# An antibody Fv against a glutaredoxin domain protein from Chloroflexota

The binder covers a surface of this glutaredoxin domain-containing protein made of several strands, one side of a helix and nearby loops. Hydrophobic side chains sit there among glutamates and accessible backbone groups. Every structure and binding effect described here is computed, and none is measured.

Target sequence: MINETLEPIIMYKSTTCPHSWSVERWLKSKNINTTFINIDKEPGARAVVQSLNNGYASVPTLIFPDGTQLTEPSFRQLRHKLGIQSPTLSQRLKGLFGR

Starting Fv: VH: EVKLVESGGGLVKPGGSLKLSCTASGITSNKLEMSWVRQIPEKRLEWVASILLNVEINYPDSVKGRFTISRDNVRNILYLQMSSLRSEDTALYYCARGFFMYYWGQGTLVTVSS VL: DIVMTQAAFSNPVTLGTSASISCRSTKSVLSSSGENRLYWYLQKPGQSPQLLIYQASNRASGVPDRFSSSGSGTDFTLRISRVEAEDVGVYYCAQSLEGLWTFGGGTKLEIK

Predicted starting complex, target first:
């Protein structure tokens, strides 16, 4: 679903955020092309994240190639967004309706 | 398919002004970096402006104070307002999108000549 | 400003052999996040630039695996194995450290 664009995922992180560390490790373990931006180290990055998140410097914040955003995502949200487990549209619809 | 189309180029006298536009189709997000890059034929590429979310706006010293990048998110249009134009601003002006400039238009020609 | 330097011409290469294109920066292009902010673009005759390599070593989608890049800090090399006729054009390196882009002067790939 994300393979139609050329740009990798952009992930904003902070130096001491455990959630950022776990998401970063997970993305790398899945060989998912991601560029990381540390808001504690790169000038202007904190303001970008605050603009994305209604004033809050919430991390991790991911911008996907289709331009959608996930902020402080669960791994379930990440798998769903990335199509990991490769569900077809039919499988996704069955999951939605079977609940 | 992503398609970027520049417009607004033309002939202008030194000291004049010109506003370039770039329309985009097939890309829906205003959360990606947008840039202007210019090129004199058979010469190097020169970056002239970038914008991200109106909070990260950058220019090289060569155009700072004379050029203003802006955008209309509703219409998905990127602008470059150029003023105090000089002959060395004569170039083909490309718009580009993405943090790595991976989408490019075909360019619009600006000629600054007496 | 970080200046990116490339030779204007590659050594001419025979089709099917390898070519290397060098790029040098006046300062390290390694970001505070630990990523090299270094890119390679190809401009084929009459066309807009197209991205080949981002972050010094990653191929853009659709770029053949015969294109590769290596290096760090200030010295970078684009390598093209098995050069083909459609590889003709000008190769630019660029850096984007702190949101300020500079491009190299371009290296024209010559075949023969």
């Amino acid at each position: 679903m994300i393979n139609e664009t050329l740009e990798p995922i952009i992930m904003y992180k902070s130096t001491t955020c455990p959630h950022s560390w776990s998401v970063e490790r997970w993305l790398k373990s899945k060989n998912i092309n991601t560029t990381f931006i540390n808001i504690d180290k790169e000038p202007g990055a904190r303001a970008v994240v605050q603009s994305l998140n209604n004033g809050y410097a919430s991390v991790p914040t991911l911008i996907f190639p289709d331009g959608t955003q996930l902020t402080e995502p669960s791994f379930r949200q990440l798998r769903h967004k990335l199509g990991i487990q490769s569900p077809t549209l039919s499988q996704r619809l069955k999951g939605l309706f079977g609940r | 398919e992503v398609k970027l189309v520049e417009s607004g180029g033309g002939l202008v006298k030194p000291g004049g002004s010109l506003k370039l536009s770039c329309t985009a189709s097939g890309i829906t997000s205003n959360k990606l970096e947008m840039s202007w890059v210019r090129q004199i034929p058979e010469k190097r590429l020169e970056w002239v402006a970038s914008i991200l979310l109106n909070v990260e706006i950058n220019y090289p010293d060569s155009v700072k104070g004379r050029f203003t990048i802006s955008r209309d998110n509703v219409r998905n249009i990127l602008y470059l307002q150029m003023s105090s134009l000089r002959s060395e601003d004569t170039a083909l002006y490309y718009c580009a999108r993405g943090f790595f400039m991976y989408y490019w238009g075909q360019g619009t020609l600006v000629t600054v000549s007496s | 400003d970080i200046v990116m330097t490339q030779a204007a011409f590659s050594n001419p290469v025979t089709l099917g052999t390898s070519a290397s294109i060098s790029c040098r920066s006046t300062k390290s292009v390694l970001s505070s996040s630990g990523e090299n902010r270094l890119y390679w673009y190809l401009q084929k005759p009459g066309q807009s630039p197209q991205l080949l390599i981002y972050q010094a070593s990653n191929r853009a989608s659709g770029v053949p695996d015969r294109f590769s890049s290596s290096g760090s800090g200030t010295d970078f090399t684009l390598r093209i194995s098995r050069v083909e006729a459609e590889d003709v054009g000008v190769y630019y390196c660029a850096q984007s450290l702190e949101g300020l882009w500079t491009f190299g002067g371009g290296t024209k790939l010559e075949i023969k």

Binder residues are marked HC (heavy chain) or LC (light chain) and numbered sequentially along each chain; unmarked residues are the target's. Each variant is built on, and compared with, the best design so far, called the reference.

## HC L32Y

HC Leu32, in CDR-H1, only grazes Glu7, Ile63 and Pro65. In our computational screen, HC L32Y is predicted to strengthen binding, and it becomes the reference. The tyrosine lies against those residues, Ile10 and Phe64, and hydrogen-bonds to the backbone of Pro8 and Ile63. It may simply suit this largely hydrophobic niche better than leucine does.

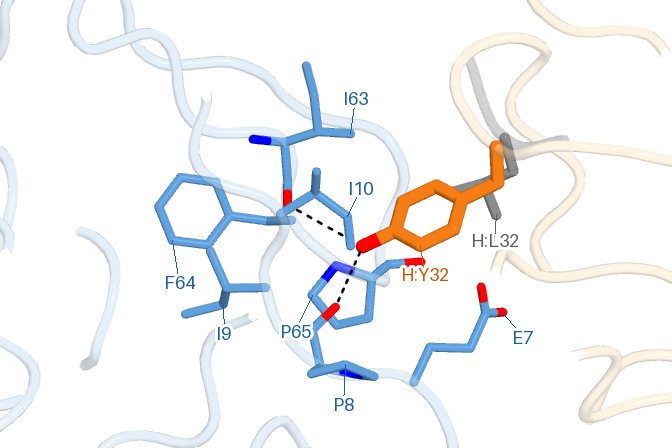
HC L32Y near Glu7, Ile10, Ile63 and Pro65, with the old side chain gray, the new one orange and target residues blue. Only one of the repeated predictions is pictured each time, with dashes for its possible hydrogen bonds; some don't hold up in repeat predictions, and the text doesn't count them.

## HC V55A

HC Val55, in CDR-H2, rests on Val48 and Ser51 of the helix. The HC V55A variant's predicted affinity sinks far below the reference's. No reliable pose emerges, but alanine is plausibly too short to cover this patch.

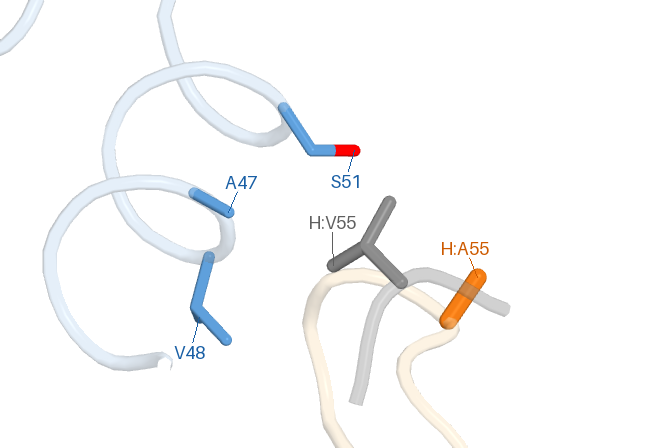
HC V55A, laid onto the reference pose, near Ala47, Val48 and Ser51.

## HC L53I, F99H and Y102F

HC Leu53 touches Leu52. In CDR-H3, HC Phe99 meets Ile10, while HC Tyr102 covers Leu6, Glu7 and Pro8 and hydrogen-bonds to the Leu6 backbone. Carrying these edits, the binder is predicted to bind about as well as the reference, which stays. Each replacement keeps its packing partners, and the lost tyrosine hydroxyl appears dispensable in this combination.

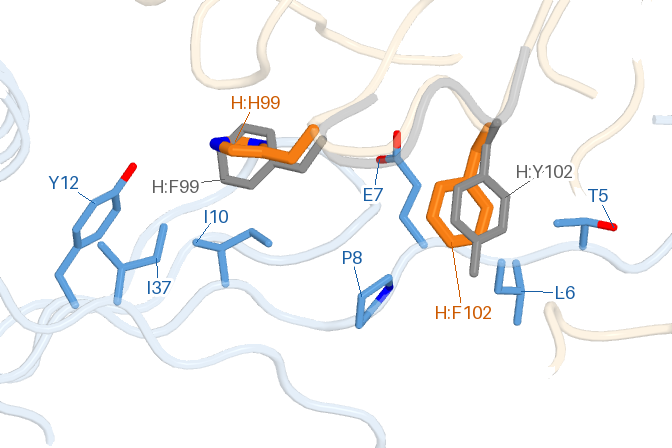
HC Y102F and F99H near Leu6, Glu7, Pro8 and Ile10.

## HC L52M and LC S33R

HC Leu52 contacts Val48, and LC Ser33, in CDR-L1, hydrogen-bonds to Glu42 and the Asn38 backbone. Per the model, the pair probably impairs recognition severely. The variant has no dependable pose. Arginine may crowd the serine's polar site, though either edit could contribute.

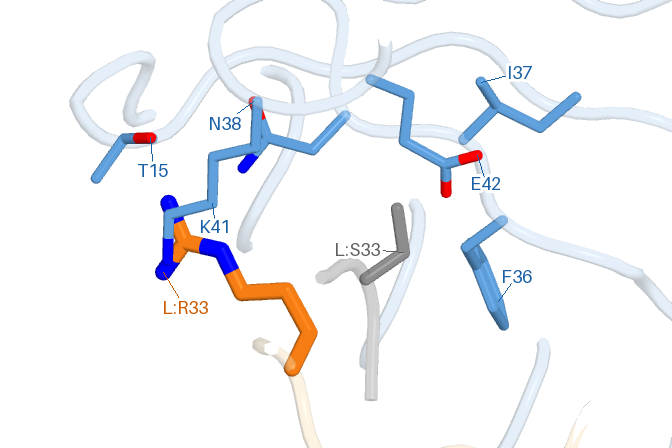
LC S33R, laid onto the reference pose, near Phe36, Asn38 and Glu42.

## HC S29N and Y102R

HC Ser29 sits against Gly67, and HC Tyr102 against Leu6 through Pro8. The computed binding call for these edits is essentially no change, so the reference stands. Asparagine still meets Gly67, while arginine retains only Glu7. New contacts, from HC Lys31 to the Gly67 backbone and LC Glu98 to Pro43, may compensate.

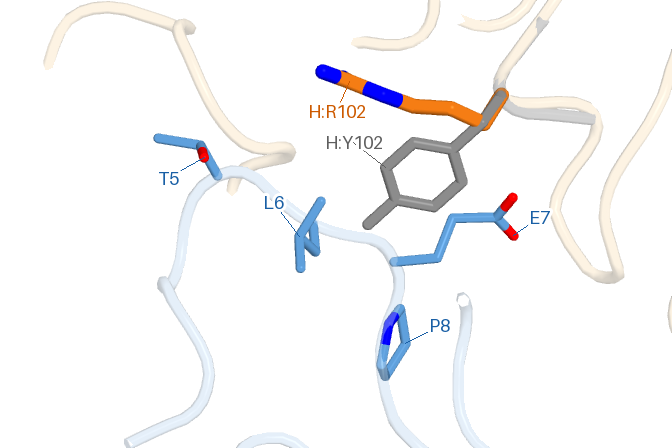
HC Y102R near Leu6, Glu7 and Pro8.

## HC L52R, LC E35Q and LC S61D

HC Leu52 touches Val48, LC Glu35 meets Thr35 and the Phe36 backbone, and LC Ser61 rests on Thr5. This variant's modelled engagement with the target likely fades. Glutamine hydrogen-bonds to the backbone of Thr34 and Phe36, aspartate only brushes Leu6, and arginine still reaches Val48. A charge beside that hydrophobic residue could be costly, but no edit is isolated here.

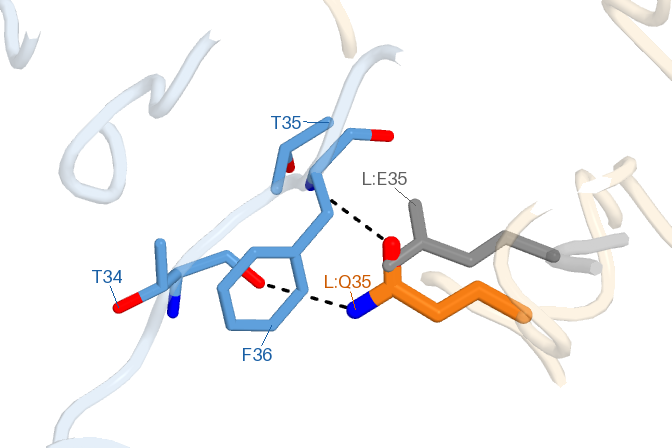
LC E35Q near Thr34, Thr35 and Phe36.

## HC E56Y

HC Glu56, in CDR-H2, makes only glancing contact with Pro43, Gly44 and Val48. In our screen, HC E56Y is predicted to strengthen binding, and it joins the reference. The ring settles onto Gly44 and Val48. Glycine leaves a flat surface, which probably suits an aromatic face better than a carboxylate.

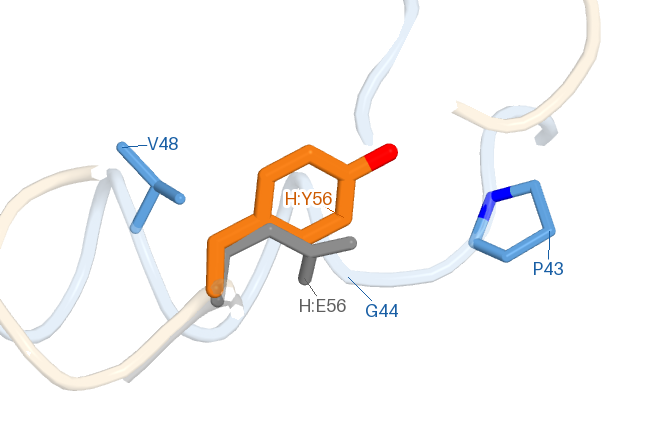
HC E56Y near Pro43, Gly44 and Val48.

## HC F100Y and Y102L

HC Phe100 lies on Pro8 and Thr35, and HC Tyr102 on Leu6 through Pro8. This variant's predicted affinity rises above the reference's, and both edits are kept. HC Tyr100 holds Pro8 and hydrogen-bonds to Thr35, as LC Gln55 now does too. HC Leu102 retains Leu6 and Glu7. Better polar pairing around the threonine may help, though the edits' effects cannot be separated.

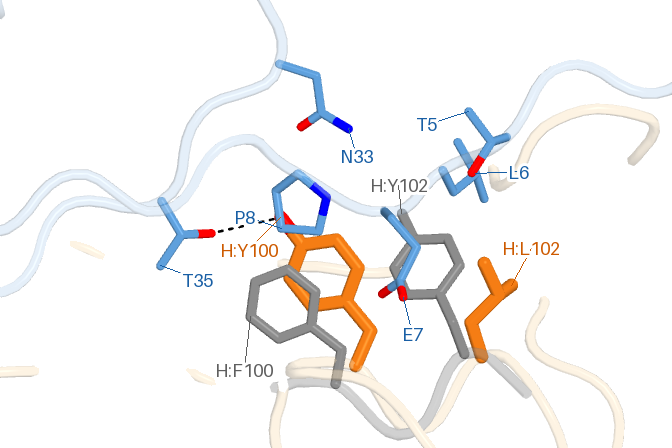
HC Y102L and F100Y near Leu6, Glu7, Pro8 and Thr35.

## HC S29G and L102Y

HC Ser29 touches Gly67, and HC Leu102 touches Leu6 and Glu7. Carrying both edits, the Fv is predicted to be a weaker binder than the reference. Tyrosine keeps the leucine's partners, but glycine makes no lasting contact, and HC Tyr32 loses Pro65. A looser CDR-H1, the return of tyrosine, or both could be responsible.

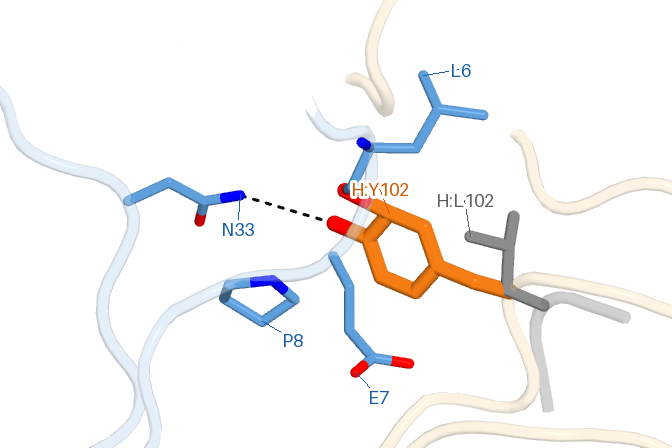
HC L102Y near Leu6, Glu7 and Pro8.

## LC S61N

LC Ser61, in CDR-L2, hydrogen-bonds to the Glu4 backbone. Per the model, LC S61N probably leaves recognition much as it is, and the edit is not kept. Asparagine preserves that bond and adds packing and a backbone hydrogen bond with Thr5. Contacts this near the target's N terminus may be too mobile to matter.

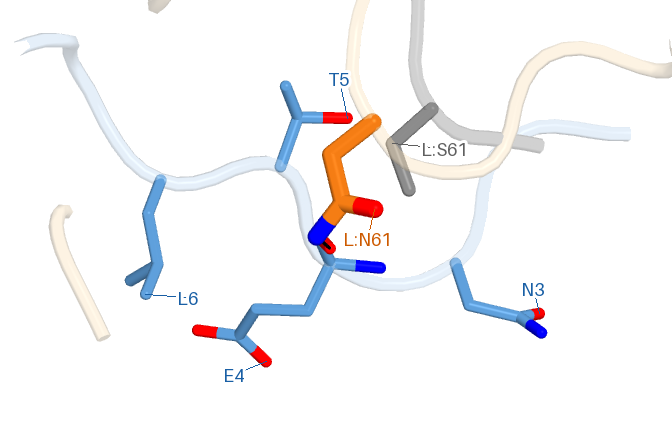
LC S61N near Glu4, Thr5 and Leu6.

## HC Y32V

HC Tyr32 contacts Glu7, Ile10 and Ile63 through Pro65, with hydrogen bonds to the Pro8 and Ile63 backbone. The computed call for HC Y32V is about no change, and tyrosine stays. Valine gives all this up and merely skims Gly67. The contacts do not explain the result, which cautions against crediting the earlier gain to the ring's interactions.

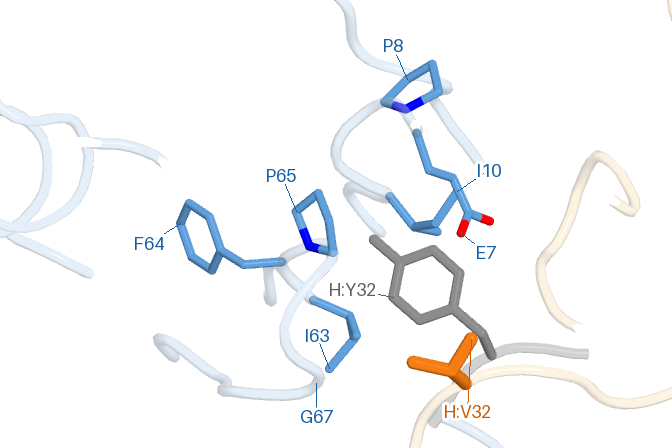
HC Y32V near Glu7, Ile10, Ile63, Pro65 and Gly67.

## LC S33D

LC Ser33 hydrogen-bonds to Glu42 and the Asn38 backbone. The LC S33D variant's modelled engagement likely weakens. Aspartate loses both partners and shifts to Phe36, where LC Glu35 loses its backbone bond. A carboxylate probably cannot replace a small hydrogen-bond donor beside acidic Glu42.

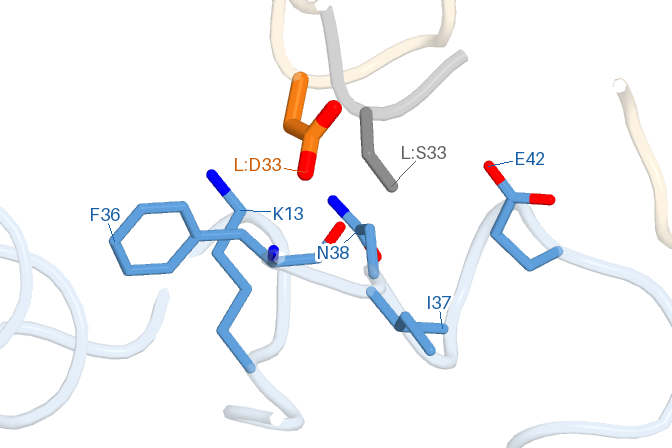
LC S33D near Phe36, Asn38 and Glu42.

## HC L52M

HC Leu52 sits against Val48. In our screen, HC L52M alone is predicted to weaken binding. Methionine still touches Val48, so the contacts offer no explanation. Leucine's compact, branched shape may fit better than a longer, flexible chain, which would also accord with the arginine variant.

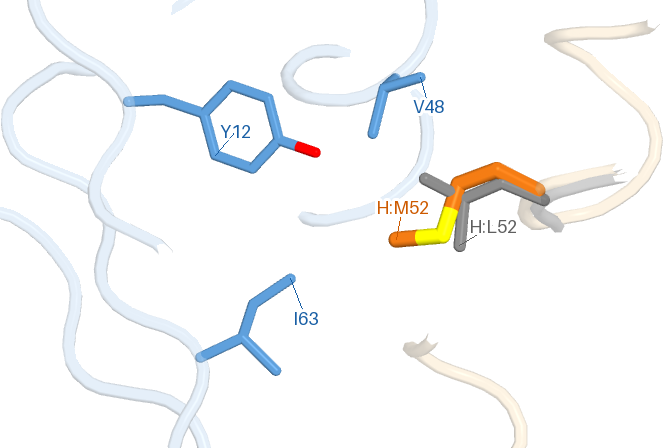
HC L52M near Tyr12, Val48 and Ile63.

## HC N58R, LC E35Q and LC E98D

HC Asn58 has no stable target contact, LC Glu35 meets Thr35 and the Phe36 backbone, and LC Glu98, in CDR-L3, touches Pro43. This variant's predicted affinity climbs above the reference's, and all three edits are kept. Arginine makes no steady contact either, and aspartate stays on Pro43. Glutamine lies against Phe36 and hydrogen-bonds to the Thr34 and Phe36 backbone, while HC Tyr56 gains packing and a hydrogen bond at Pro43. An amide can donate to a strand edge where a carboxylate cannot, but LC E35Q also appeared in a losing combination, so its share is uncertain.

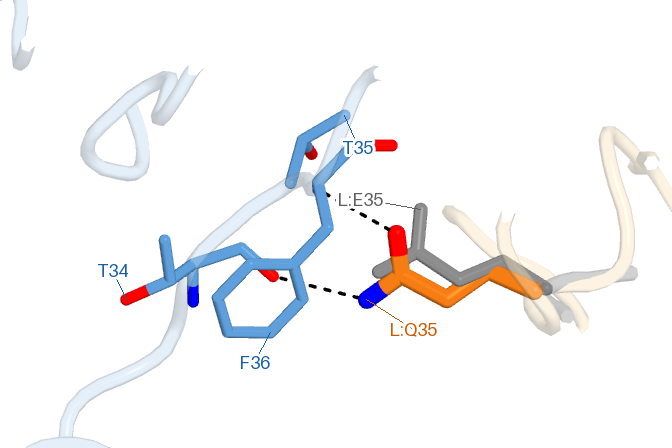
LC E35Q near Thr34, Thr35 and Phe36.

## HC T28N, Y56L and R97N

HC Thr28 makes no consistent contact, HC Tyr56 covers Pro43, Gly44 and Val48, and HC Arg97 forms a salt bridge with Glu7. Carrying these edits, the Fv is expected to bind more weakly than the reference. HC Asn28 stays clear, HC Leu56 keeps only Val48, and HC Asn97 scarcely reaches Glu7. Losing the ring, the salt bridge or both probably accounts for the drop.

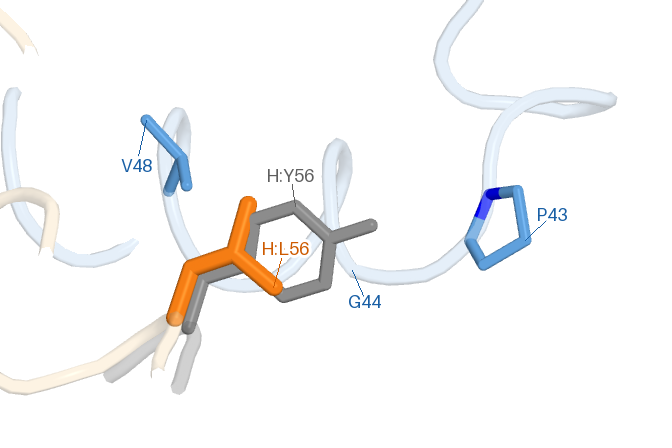
HC Y56L near Pro43, Gly44 and Val48.

## What this target wants from a binder

The best design carries HC L32Y, E56Y, N58R, F100Y and Y102L with LC E35Q and E98D. It is predicted to bind far better than the starting Fv, with a confidently modelled interface.

Final Fv: VH: EVKLVESGGGLVKPGGSLKLSCTASGITSNKYEMSWVRQIPEKRLEWVASILLNVYIRYPDSVKGRFTISRDNVRNILYLQMSSLRSEDTALYYCARGFYMLYWGQGTLVTVSS VL: DIVMTQAAFSNPVTLGTSASISCRSTKSVLSSSGQNRLYWYLQKPGQSPQLLIYQASNRASGVPDRFSSSGSGTDFTLRISRVEAEDVGVYYCAQSLDGLWTFGGGTKLEIK

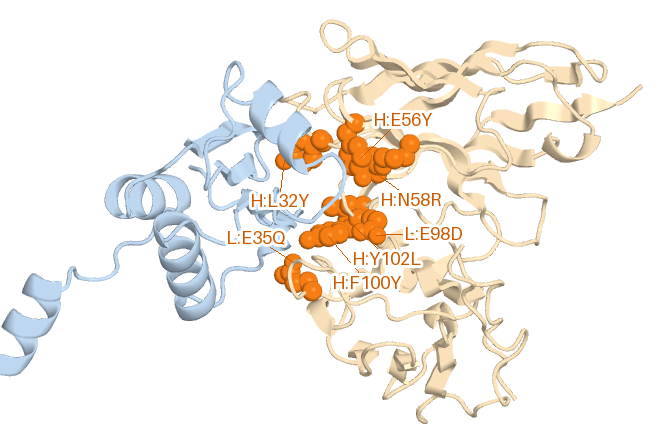
The final complex, with the target pale blue, the binder pale orange and side chains that differ from the start as orange spheres.

The predictions favor hydrophobic cover around Val48 and Gly44, with leucine at HC 52, valine at HC 55 and tyrosine at HC 56. Beside Glu42 they favor the small, neutral donor LC Ser33. At HC 32, tyrosine beats leucine, although valine does about as well as tyrosine.

Combined edits lend more tentative support to HC Tyr100 at Thr35, LC Gln35 along the strand backbone, HC Arg97 opposite Glu7 and HC Ser29 at Gly67. HC 102 appears fairly tolerant, and extra contacts from LC 61 bring no predicted gain.

The predictions argue against shrinking HC Val55, lengthening HC Leu52 or placing an acid at LC 33, and less directly against arginine there. Because contacts can come and go without shifting predicted binding, a longer contact list is not by itself a reason to keep an edit.